Q: A tryptophan sits in a loop at this site, near a strand carrying small and hydrophobic side chains and a few charged loop residues. The target is a bacterial tRNA (guanine-N(1)-)-methyltransferase C-terminal domain-containing protein, and the design is a 66-residue minibinder.

Target sequence: MTGSANLYLALIHHPVYNKRAEVIASAVSNLDLHDISRAAKTYSAQAFYVVTPLADQRELVRRIVSHWTQGAGASYNPDRRAALEIIRIVSSLDDAVDEISGKGGQGRPVMVVTDARAHPQSISYTELSEMLDSGRPFLLIFGTAWGLTREFIERADFVLAPIMGPTGYNHLSVRSAAAIILDRLLGRER

Starting binder: DWDDNPENYKGLYQVGQYDIRVNKKDEVFVRYDEDYDGDEDVSLERVISFAKGLKPKKIILAKDLQ

Modelled complex:
């Protein structure tokens, strides 16, 4: 039963690392908004949370989304409108969790972080896909920049195994990682 | 002047190829991030707009950006 998983996505802009392992807040990327929302829509995710503590960045995201959902973009691009309509804009992960928890009384989502780094407690894609069959809400959490901080990851319920190819190269953009992960979890040959 | 010690700033940020830092006097510093290897370059105009959103007392661009 993979066609209607109760899956939410979150993209975290703080706290994340830069290449020097300093804790930063990253700016929201227009490429991320479009590409991840389109992937999320393709796999019937319930919502895509854009998480940033920066109020000016949240307002920027609202303006971008409004252009595609209510403005001139909505008239010319109904498929893009449908994708961008799943974006939710919040100041913190806790706000996303609260919103999900209250929807239909479904309770707290299971929090699964993604990370390019290997973790000894990682769960496999098969394990997560099987858990998704339960109908429980799951929140799949992605980092920006050079990834979520260690302390942030430690608060999740699970860490999903990294995407591994044959070469050891492990530096996908978050947009590509999200698409690959969604397809591994929910994709099907028809 | 740019100070590399992250402890001297109250906020560190990344916008495309630019490193942005806010000191304790609410002054925002912007420089090109020499370590940047990401996939999205942005215009200086976009970076300045981001910096203004941090509500700084002033914005200080590294010399090579002026």
């Amino acid at each position: 039963m993979t066609g209607s998983a109760n899956l939410y996505l979150a993209l975290i802009h703080h706290p994340v690392y830069n290449k020097r392992a300093e804790v930063i807040a990253s700016a929201v990327s227009n490429l991320d908004l479009h590409d991840i929302s389109r992937a999320a829509k393709t796999y019937s995710a319930q919502a895509f949370y854009v998480v940033t503590p920066l109020a000016d960045q949240r307002e920027l995201v609202r303006r971008i989304v409004s252009h595609w959902t209510q403005g001139a973009g909505a008239s010319y691009n109904p498929d893009r409108r449908a994708a961008l309509e799943i974006i939710r804009i919040v100041s913190s992960l806790d706000d996303a969790v609260d919103e999900i928890s209250g929807k239909g009384g479904q309770g707290r989502p299971v929090m699964v972080v993604t990370d390019a780094r290997a973790h000894p407690q990682s769960i496999s894609y098969t394990e997560l896909s099987e858990m998704l069959d339960s109908g429980r809400p799951f929140l799949l959490i992605f980092g920006t920049a050079w990834g979520l901080t260690r302390e942030f990851i430690e608060r999740a319920d699970f860490v999903l195994a990294p995407i591994m190819g044959p070469t050891g190269y492990n530096h996908l953009s978050v947009r590509s990682a999200a698409a690959i992960i969604l397809d591994r979890l929910l994709g099907r040959e028809r | 002047d740019w100070d590399d010690n992250p402890e001297n700033y109250k906020g560190l940020y990344q916008v495309g190829q630019y490193d942005i830092r806010v000191n304790k006097k609410d002054e925002v510093f912007v420089r090109y991030d020499e370590d940047y290897d990401g996939d999205e370059d942005v215009s200086l105009e976009r970076v300045i707009s981001f910096a203004k959103g941090l509500k700084p007392k002033k914005i200080i661009l590294a010399k090579d950006l002026q």

How does the binder sit?

A: The structures and binding effects are all computed, so they may be mistaken. The binder's first strand pairs with the target's backbone at Ala25 and Ala27. Its acidic loop faces the target's Lys19, Arg20, Arg175 and that tryptophan, Trp146. Each variant is compared with the baseline, the best design so far. Substituted residues always belong to the binder, and the partners they touch to the target.

Q: What comes of methionine in place of Tyr13 and threonine in place of Phe50? The tyrosine rests on Ala25 and Leu54, the phenylalanine on Ala27, Leu54 and Gln57.

A: Predicted affinity falls steeply. Met13 lies against Ala27, Leu54 and Gln57, while Thr50 only grazes Gln57. Losing both rings probably leaves this largely hydrophobic patch poorly covered.

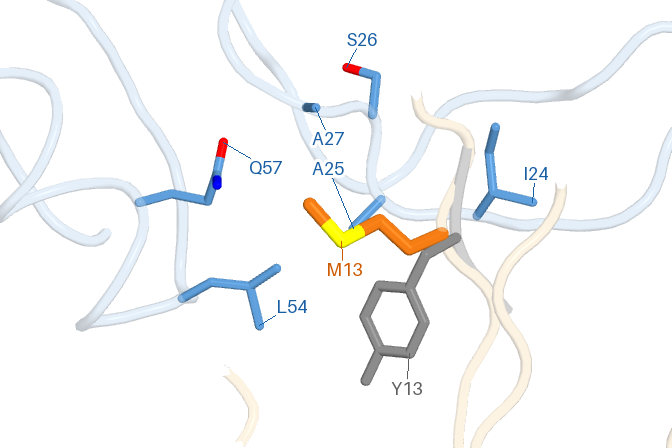
Methionine in place of Tyr13 near target Ala25, Ala27, Leu54 and Gln57, with the old side chain gray, the new one orange and target residues blue. Each close-up shows one of several predicted models, with close polar atoms joined by dashes; the text follows the consensus of the predictions, so the two can differ.

Q: And glycine in place of Arg21, with lysine in place of Gly38? Arg21 forms a salt bridge with Glu22 but lies near the like-charged Arg20; Gly38 has no lasting contact.

A: This pair is predicted to improve binding and becomes the baseline. Gly21 makes no steady contact, and Lys38 takes over from the binder's Asp37 against Trp146. Binder Asp35 trades its Arg20 salt bridge for a backbone hydrogen bond to Lys19. Reduced repulsion or the lysine's packing could explain the gain.

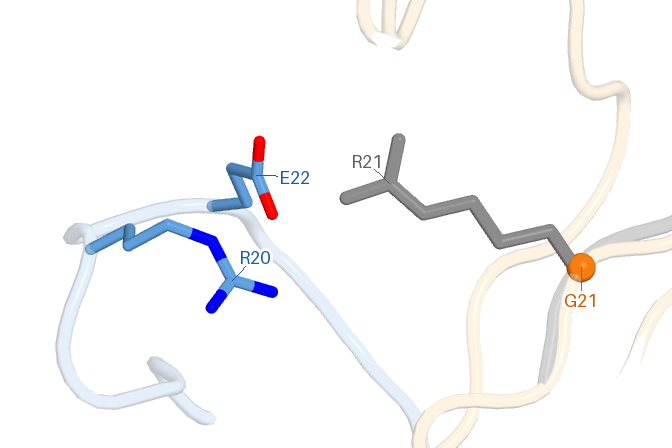
Glycine in place of Arg21, with target Arg20 and Glu22.

Q: What about methionine in place of Leu12 and phenylalanine in place of Gln14? They touch Glu22 and Ile24 respectively, and both pair with the target's backbone.

A: The variant comes out far behind in the prediction, and its placement is too uncertain to give contacts. The substitutions may disturb the strand pairing.

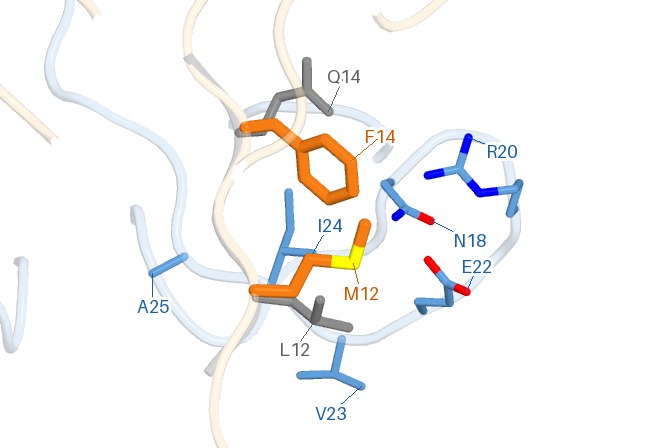
Phenylalanine in place of Gln14 and methionine in place of Leu12, overlaid on the baseline pose near target Glu22, Ile24 and Ala25.

Q: Take serine in place of Leu12, which lies against Glu22, and glutamate in place of Asp35, which has a backbone hydrogen bond to Lys19.

A: The predicted effect is strongly negative. Ser12 keeps its backbone bond to Ala25 but loses the packing on Glu22, while Glu35 keeps its bond and leans on Lys19. The missing leucine bulk seems the likelier cause.

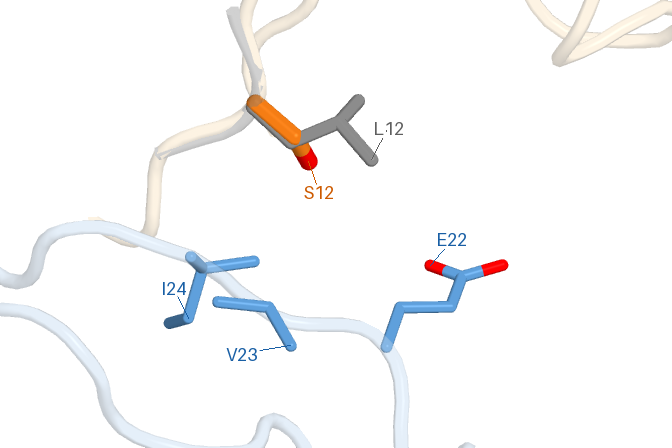
Serine in place of Leu12, with target Glu22, Val23 and Ile24.

Q: How about isoleucine in place of Val15, glycine in place of Lys38 and serine in place of Gly53? The old residues touch Ala27, Trp146 and, faintly, Asp56, in that order.

A: Together they score far below the baseline. Ile15 still meets Ala27 and Ser53 presses on Asp56, but Gly38 offers Trp146 nothing. The binder's Phe50 shifts from Ala27 toward Asp56, and its Leu12 leaves Glu22, so added bulk may be nudging the binder out of position.

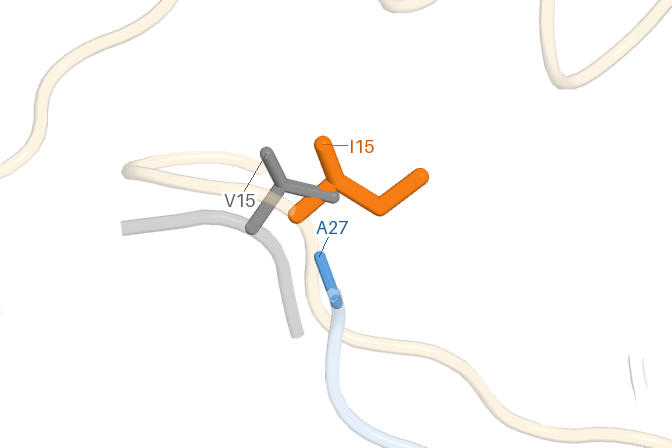
Isoleucine in place of Val15, with target Ala27.

Q: Suppose we have lysine in place of Leu12, aspartate in place of Glu40 and serine in place of Gly53. Leu12 rests on Glu22, Glu40 hydrogen-bonds to Ser29 and touches Leu31, and Gly53 brushes Asp56.

A: That is predicted to impair binding severely. Lys12 forms a salt bridge with Glu22, Asp40 forms one with Arg175, and Ser53 meets Asp56. However, the Ser29 and Leu31 contacts go, and binder Asp3 nears the like-charged Glu22. Exposed salt bridges often gain little, since water already solvates both charges.

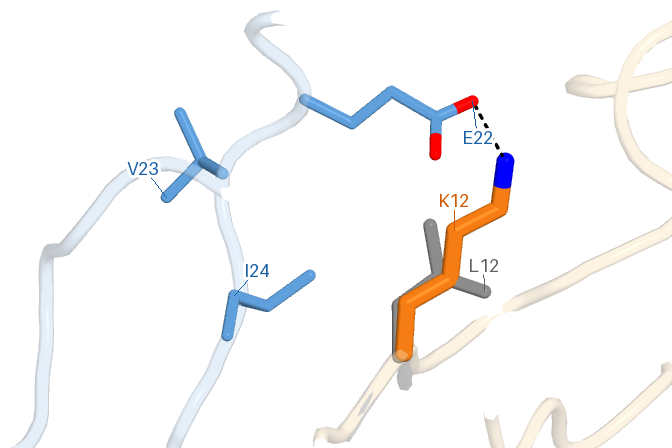
Lysine in place of Leu12, with target Glu22, Val23 and Ile24.

Q: What of valine in place of Tyr13, tyrosine in place of Gln14 and leucine in place of Val15? This stretch pairs with the target's strand and touches Ile24, Ala25, Ala27 and Leu54.

A: Predicted affinity drops sharply, and no reliable pose emerges. Reshaping consecutive side chains along the pairing strand probably spoils its fit.

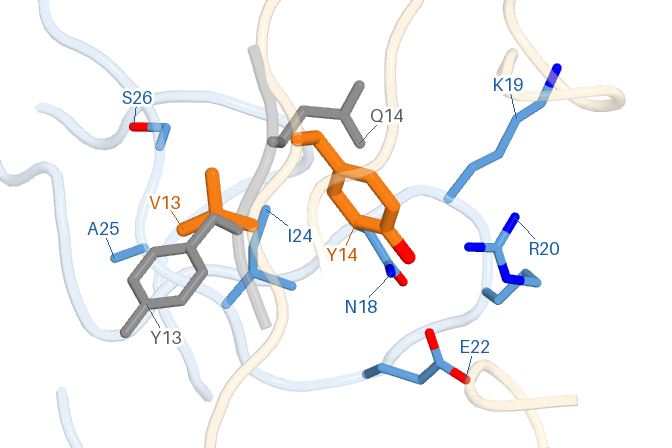
Tyrosine in place of Gln14 and valine in place of Tyr13, overlaid on the baseline pose near target Ile24, Ala25 and Ser26.

Q: And just lysine in place of Leu12 and aspartate in place of Glu40, whose side chains touch Glu22 and Ser29 with Leu31, respectively?

A: The variant scores below the baseline, though by less than when it included Ser53, which suggests the serine does harm. Salt bridges to Glu22 and Arg175 form again, and Lys12 also reaches Ile24. Asp40 now sits near the target's Asp32, a repulsion that may contribute.

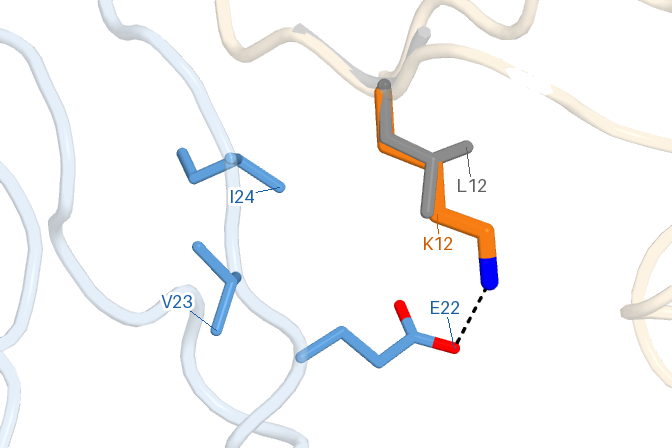
Lysine in place of Leu12, beside target Glu22, Val23 and Ile24.

Q: What happens with tryptophan in place of Asp35 and threonine in place of Glu40? Asp35 has the backbone bond to Lys19, and Glu40 contacts Ser29 and Leu31.

A: The predicted effect is negative. Trp35 keeps the backbone bond but adds no packing, Thr40 loses touch with the target, and binder Asp39 loses its Arg175 salt bridge. The loop seems to give up contacts for nothing in return.

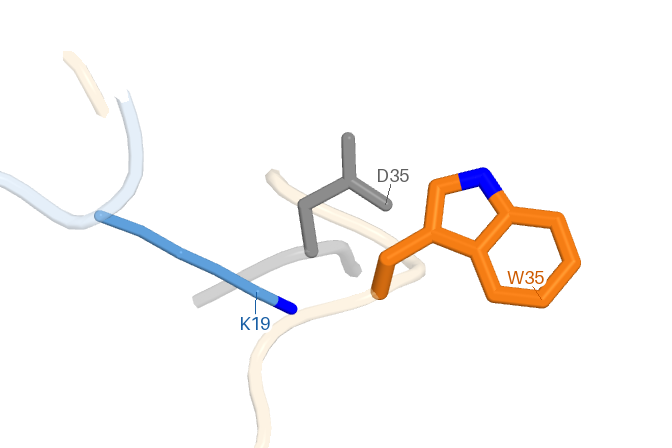
Tryptophan in place of Asp35, with target Lys19.

Q: Consider glutamate in place of Asp19, which has a salt bridge to Arg20, and proline in place of Ala62, which has no steady partner.

A: Predicted affinity rises, and both substitutions are carried forward. Glu19 keeps the salt bridge, and Pro62 stays off the target. The binder's Gln14 now touches Trp146, and its Asp33 and Asp35 form salt bridges with Lys19, at the cost of Asp33's link to Arg20 and Asp35's backbone bond. The longer acid may allow this rearrangement, or proline may stiffen its loop.

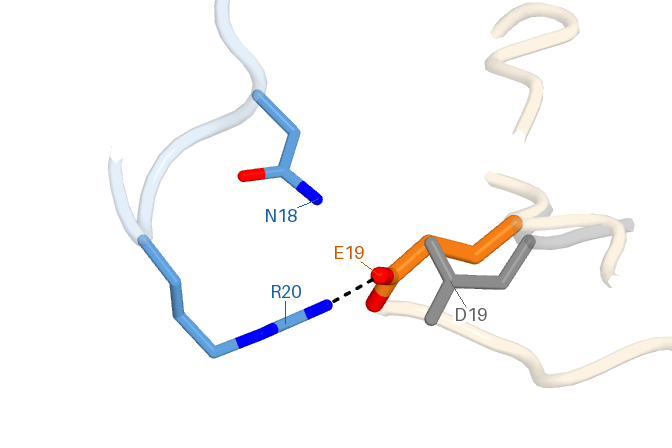
Glutamate in place of Asp19, with target Asn18 and Arg20.

Q: How do arginine in place of Tyr36 and alanine in place of Gly53 fare? Tyr36 lies against Trp146, and Gly53 skims Asp56.

A: They come out behind in the prediction. Arg36 finds no stable contact, binder Gln14 also leaves Trp146, and Ala53 touches Asp56. Uncovering the tryptophan is a plausible cost, as is crowding at position 53.

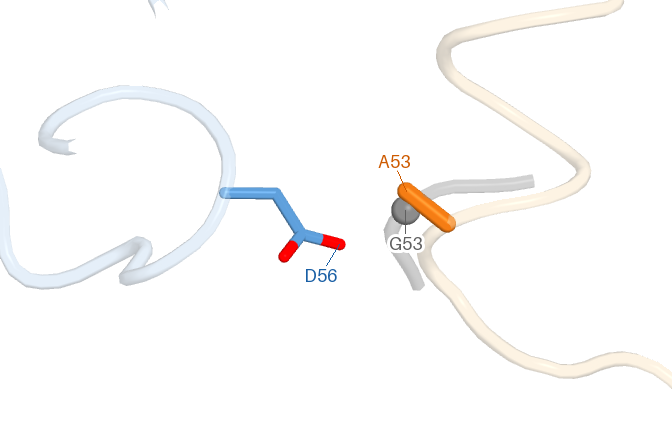
Alanine in place of Gly53, with target Asp56.

Q: And phenylalanine in place of Val15, with leucine in place of Phe50? Both old residues touch Ala27, and Phe50 also covers Leu54 and Gln57.

A: This is predicted to impair binding greatly. Phe15 contacts Ser26 and Ala27, but Leu50 hardly reaches Gln57 and misses the rest. A ring at 15 apparently cannot stand in for one at 50.

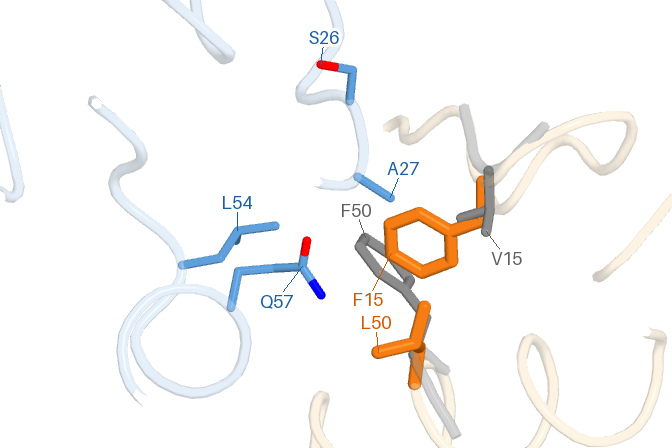
Phenylalanine in place of Val15 and leucine in place of Phe50, with target Ser26, Ala27, Leu54 and Gln57.

Q: What about phenylalanine in place of Gln14 and glutamate in place of Asp33? Gln14 pairs with Ala25 and Ala27 and touches Trp146; Asp33 packs against Lys19 and forms a salt bridge with it.

A: The variant scores far below the baseline. Phe14 keeps the backbone bonds and touches both Ile24 and Trp146, while Glu33 keeps the salt bridge without the packing. These contacts do not explain so large a loss.

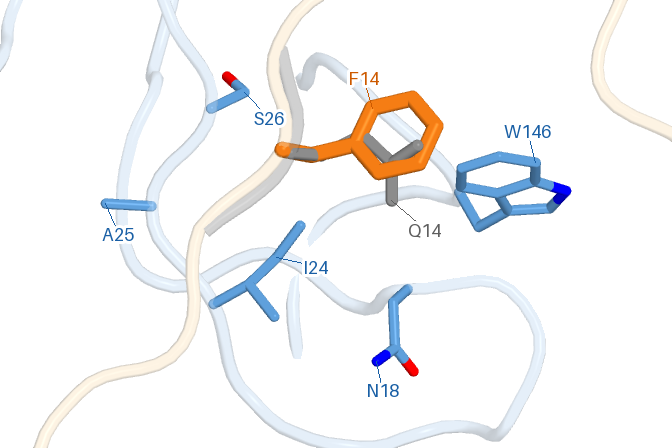
Phenylalanine in place of Gln14, with target Ile24, Ala25 and Trp146.

Q: Take arginine in place of Gln14, arginine in place of Tyr32 and tyrosine in place of Glu40. Gln14 pairs with the strand and touches Trp146, Tyr32 has no steady contact, and Glu40 now touches Leu31 and bridges to Arg175.

A: The predicted effect is positive, making this the baseline. Arg14 preserves the glutamine's contacts, and Arg32 stays clear of the target. Tyr40 lies against Ser29 and hydrogen-bonds to the target's Asp32. The binder's Tyr36 adds Ala145, while its Lys38 leaves Trp146. A hydroxyl donor plausibly suits Asp32 better than a nearby acid, though the credit cannot be divided.

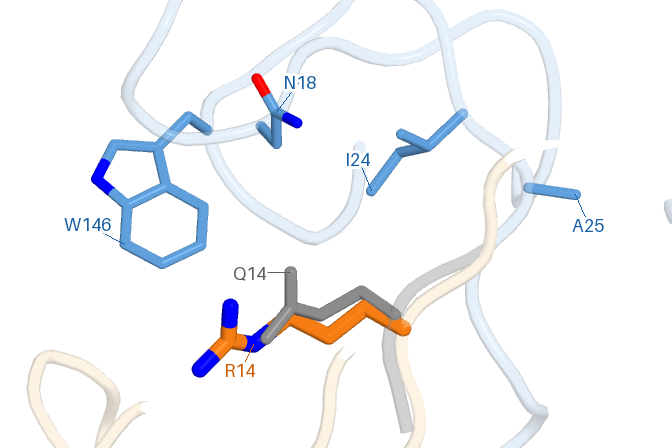
Arginine in place of Gln14, with target Ile24, Ala25 and Trp146.

Q: What follows from lysine in place of Leu12, aspartate in place of Glu19 and glutamate in place of Tyr40? The old residues meet Glu22 and Ile24, Arg20, and Ser29 and Asp32, respectively.

A: Predicted affinity falls a long way. Lys12 adds a salt bridge to Glu22, but Asp19 loses Arg20 and Glu40 touches only Leu31. The binder's Pro6 and Tyr36 also leave Glu22 and Ala145. The combined losses probably outweigh the new charge pair.

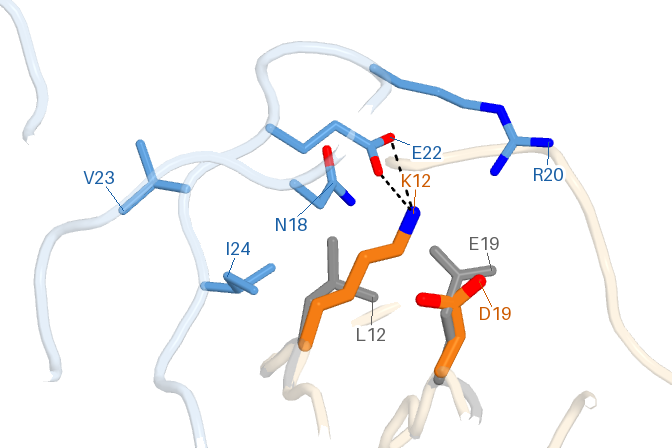
Lysine in place of Leu12 and aspartate in place of Glu19, with target Arg20, Glu22 and Ile24.

Q: And leucine in place of Asp39, which bridges to Arg175, with lysine in place of Phe50, which covers Ala27, Leu54 and Gln57?

A: The pair comes out far behind in the prediction, without a dependable binding pose. Removing a charge partner while putting a charge on a hydrophobic patch could undermine both regions.

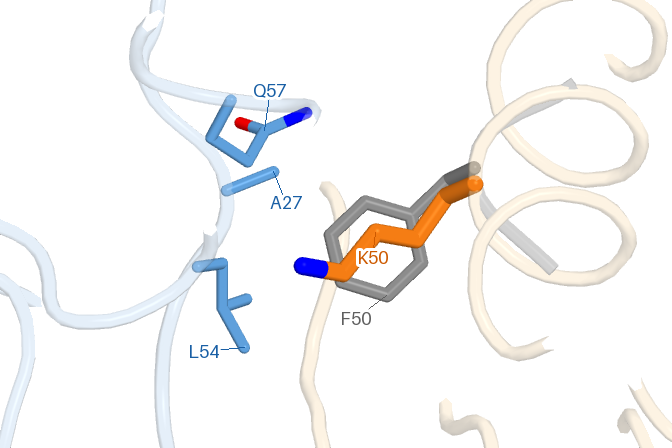
Lysine in place of Phe50, overlaid on the baseline pose with target Ala27, Leu54 and Gln57.

Q: What of serine in place of Leu12, aspartate in place of Ser43 and tyrosine in place of Phe50? Leu12 rests on Glu22 and Ile24, Ser43 has no steady contact, and Phe50 covers the Leu54 patch.

A: The predicted effect is heavily negative, and the binder's position is unresolved. Lost leucine packing or an ill-placed tyrosine hydroxyl may be responsible.

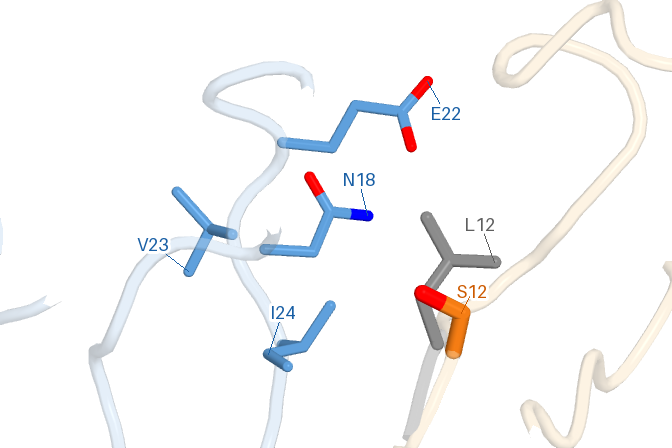
Serine in place of Leu12, overlaid on the baseline pose with target Glu22, Val23 and Ile24.

Q: Which design leads overall?

A: The one carrying Arg14, Glu19, Gly21, Arg32, Lys38, Tyr40 and Pro62. It scores far above the start in the prediction, with a confidently modelled interface.

Final binder: DWDDNPENYKGLYRVGQYEIGVNKKDEVFVRRDEDYDKDYDVSLERVISFAKGLKPKKIILPKDLQ

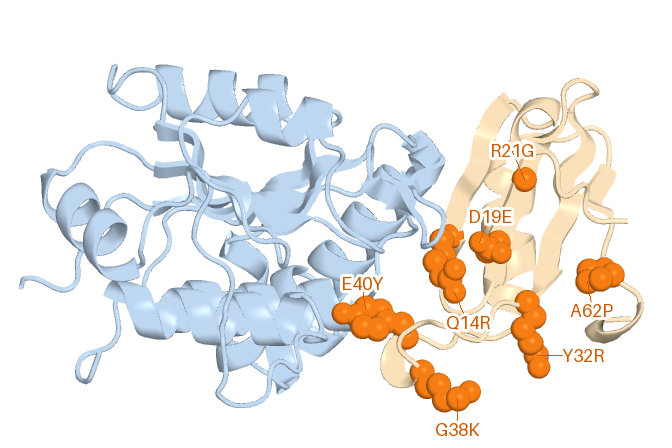
The whole final complex, with the target pale blue, the binder pale orange and side chains that differ from the start as orange spheres.

Q: So what does this target want from a binder?

A: The predictions favor a strand paired with the target's Ala25 and Ala27 through binder positions 12 and 14. They favor leucine at 12 against Glu22 and Ile24, a long polar side chain at 14, and Tyr13, Val15 and Phe50 over the patch formed by Ala25, Ala27 and Leu54. Around that core, they favor binder tyrosines at 36 against Trp146 and at 40 against Asp32, with acids at 19 for Arg20, at 33 and 35 for Lys19, and at 39 for Arg175.

The predictions argue against replacing Leu12 or Phe50, putting an aromatic ring at 14, enlarging Val15 or Gly53, and possibly keeping a positive charge at 21 beside the target's Arg20. Because the substitutions come in groups, these preferences for single positions remain inferences.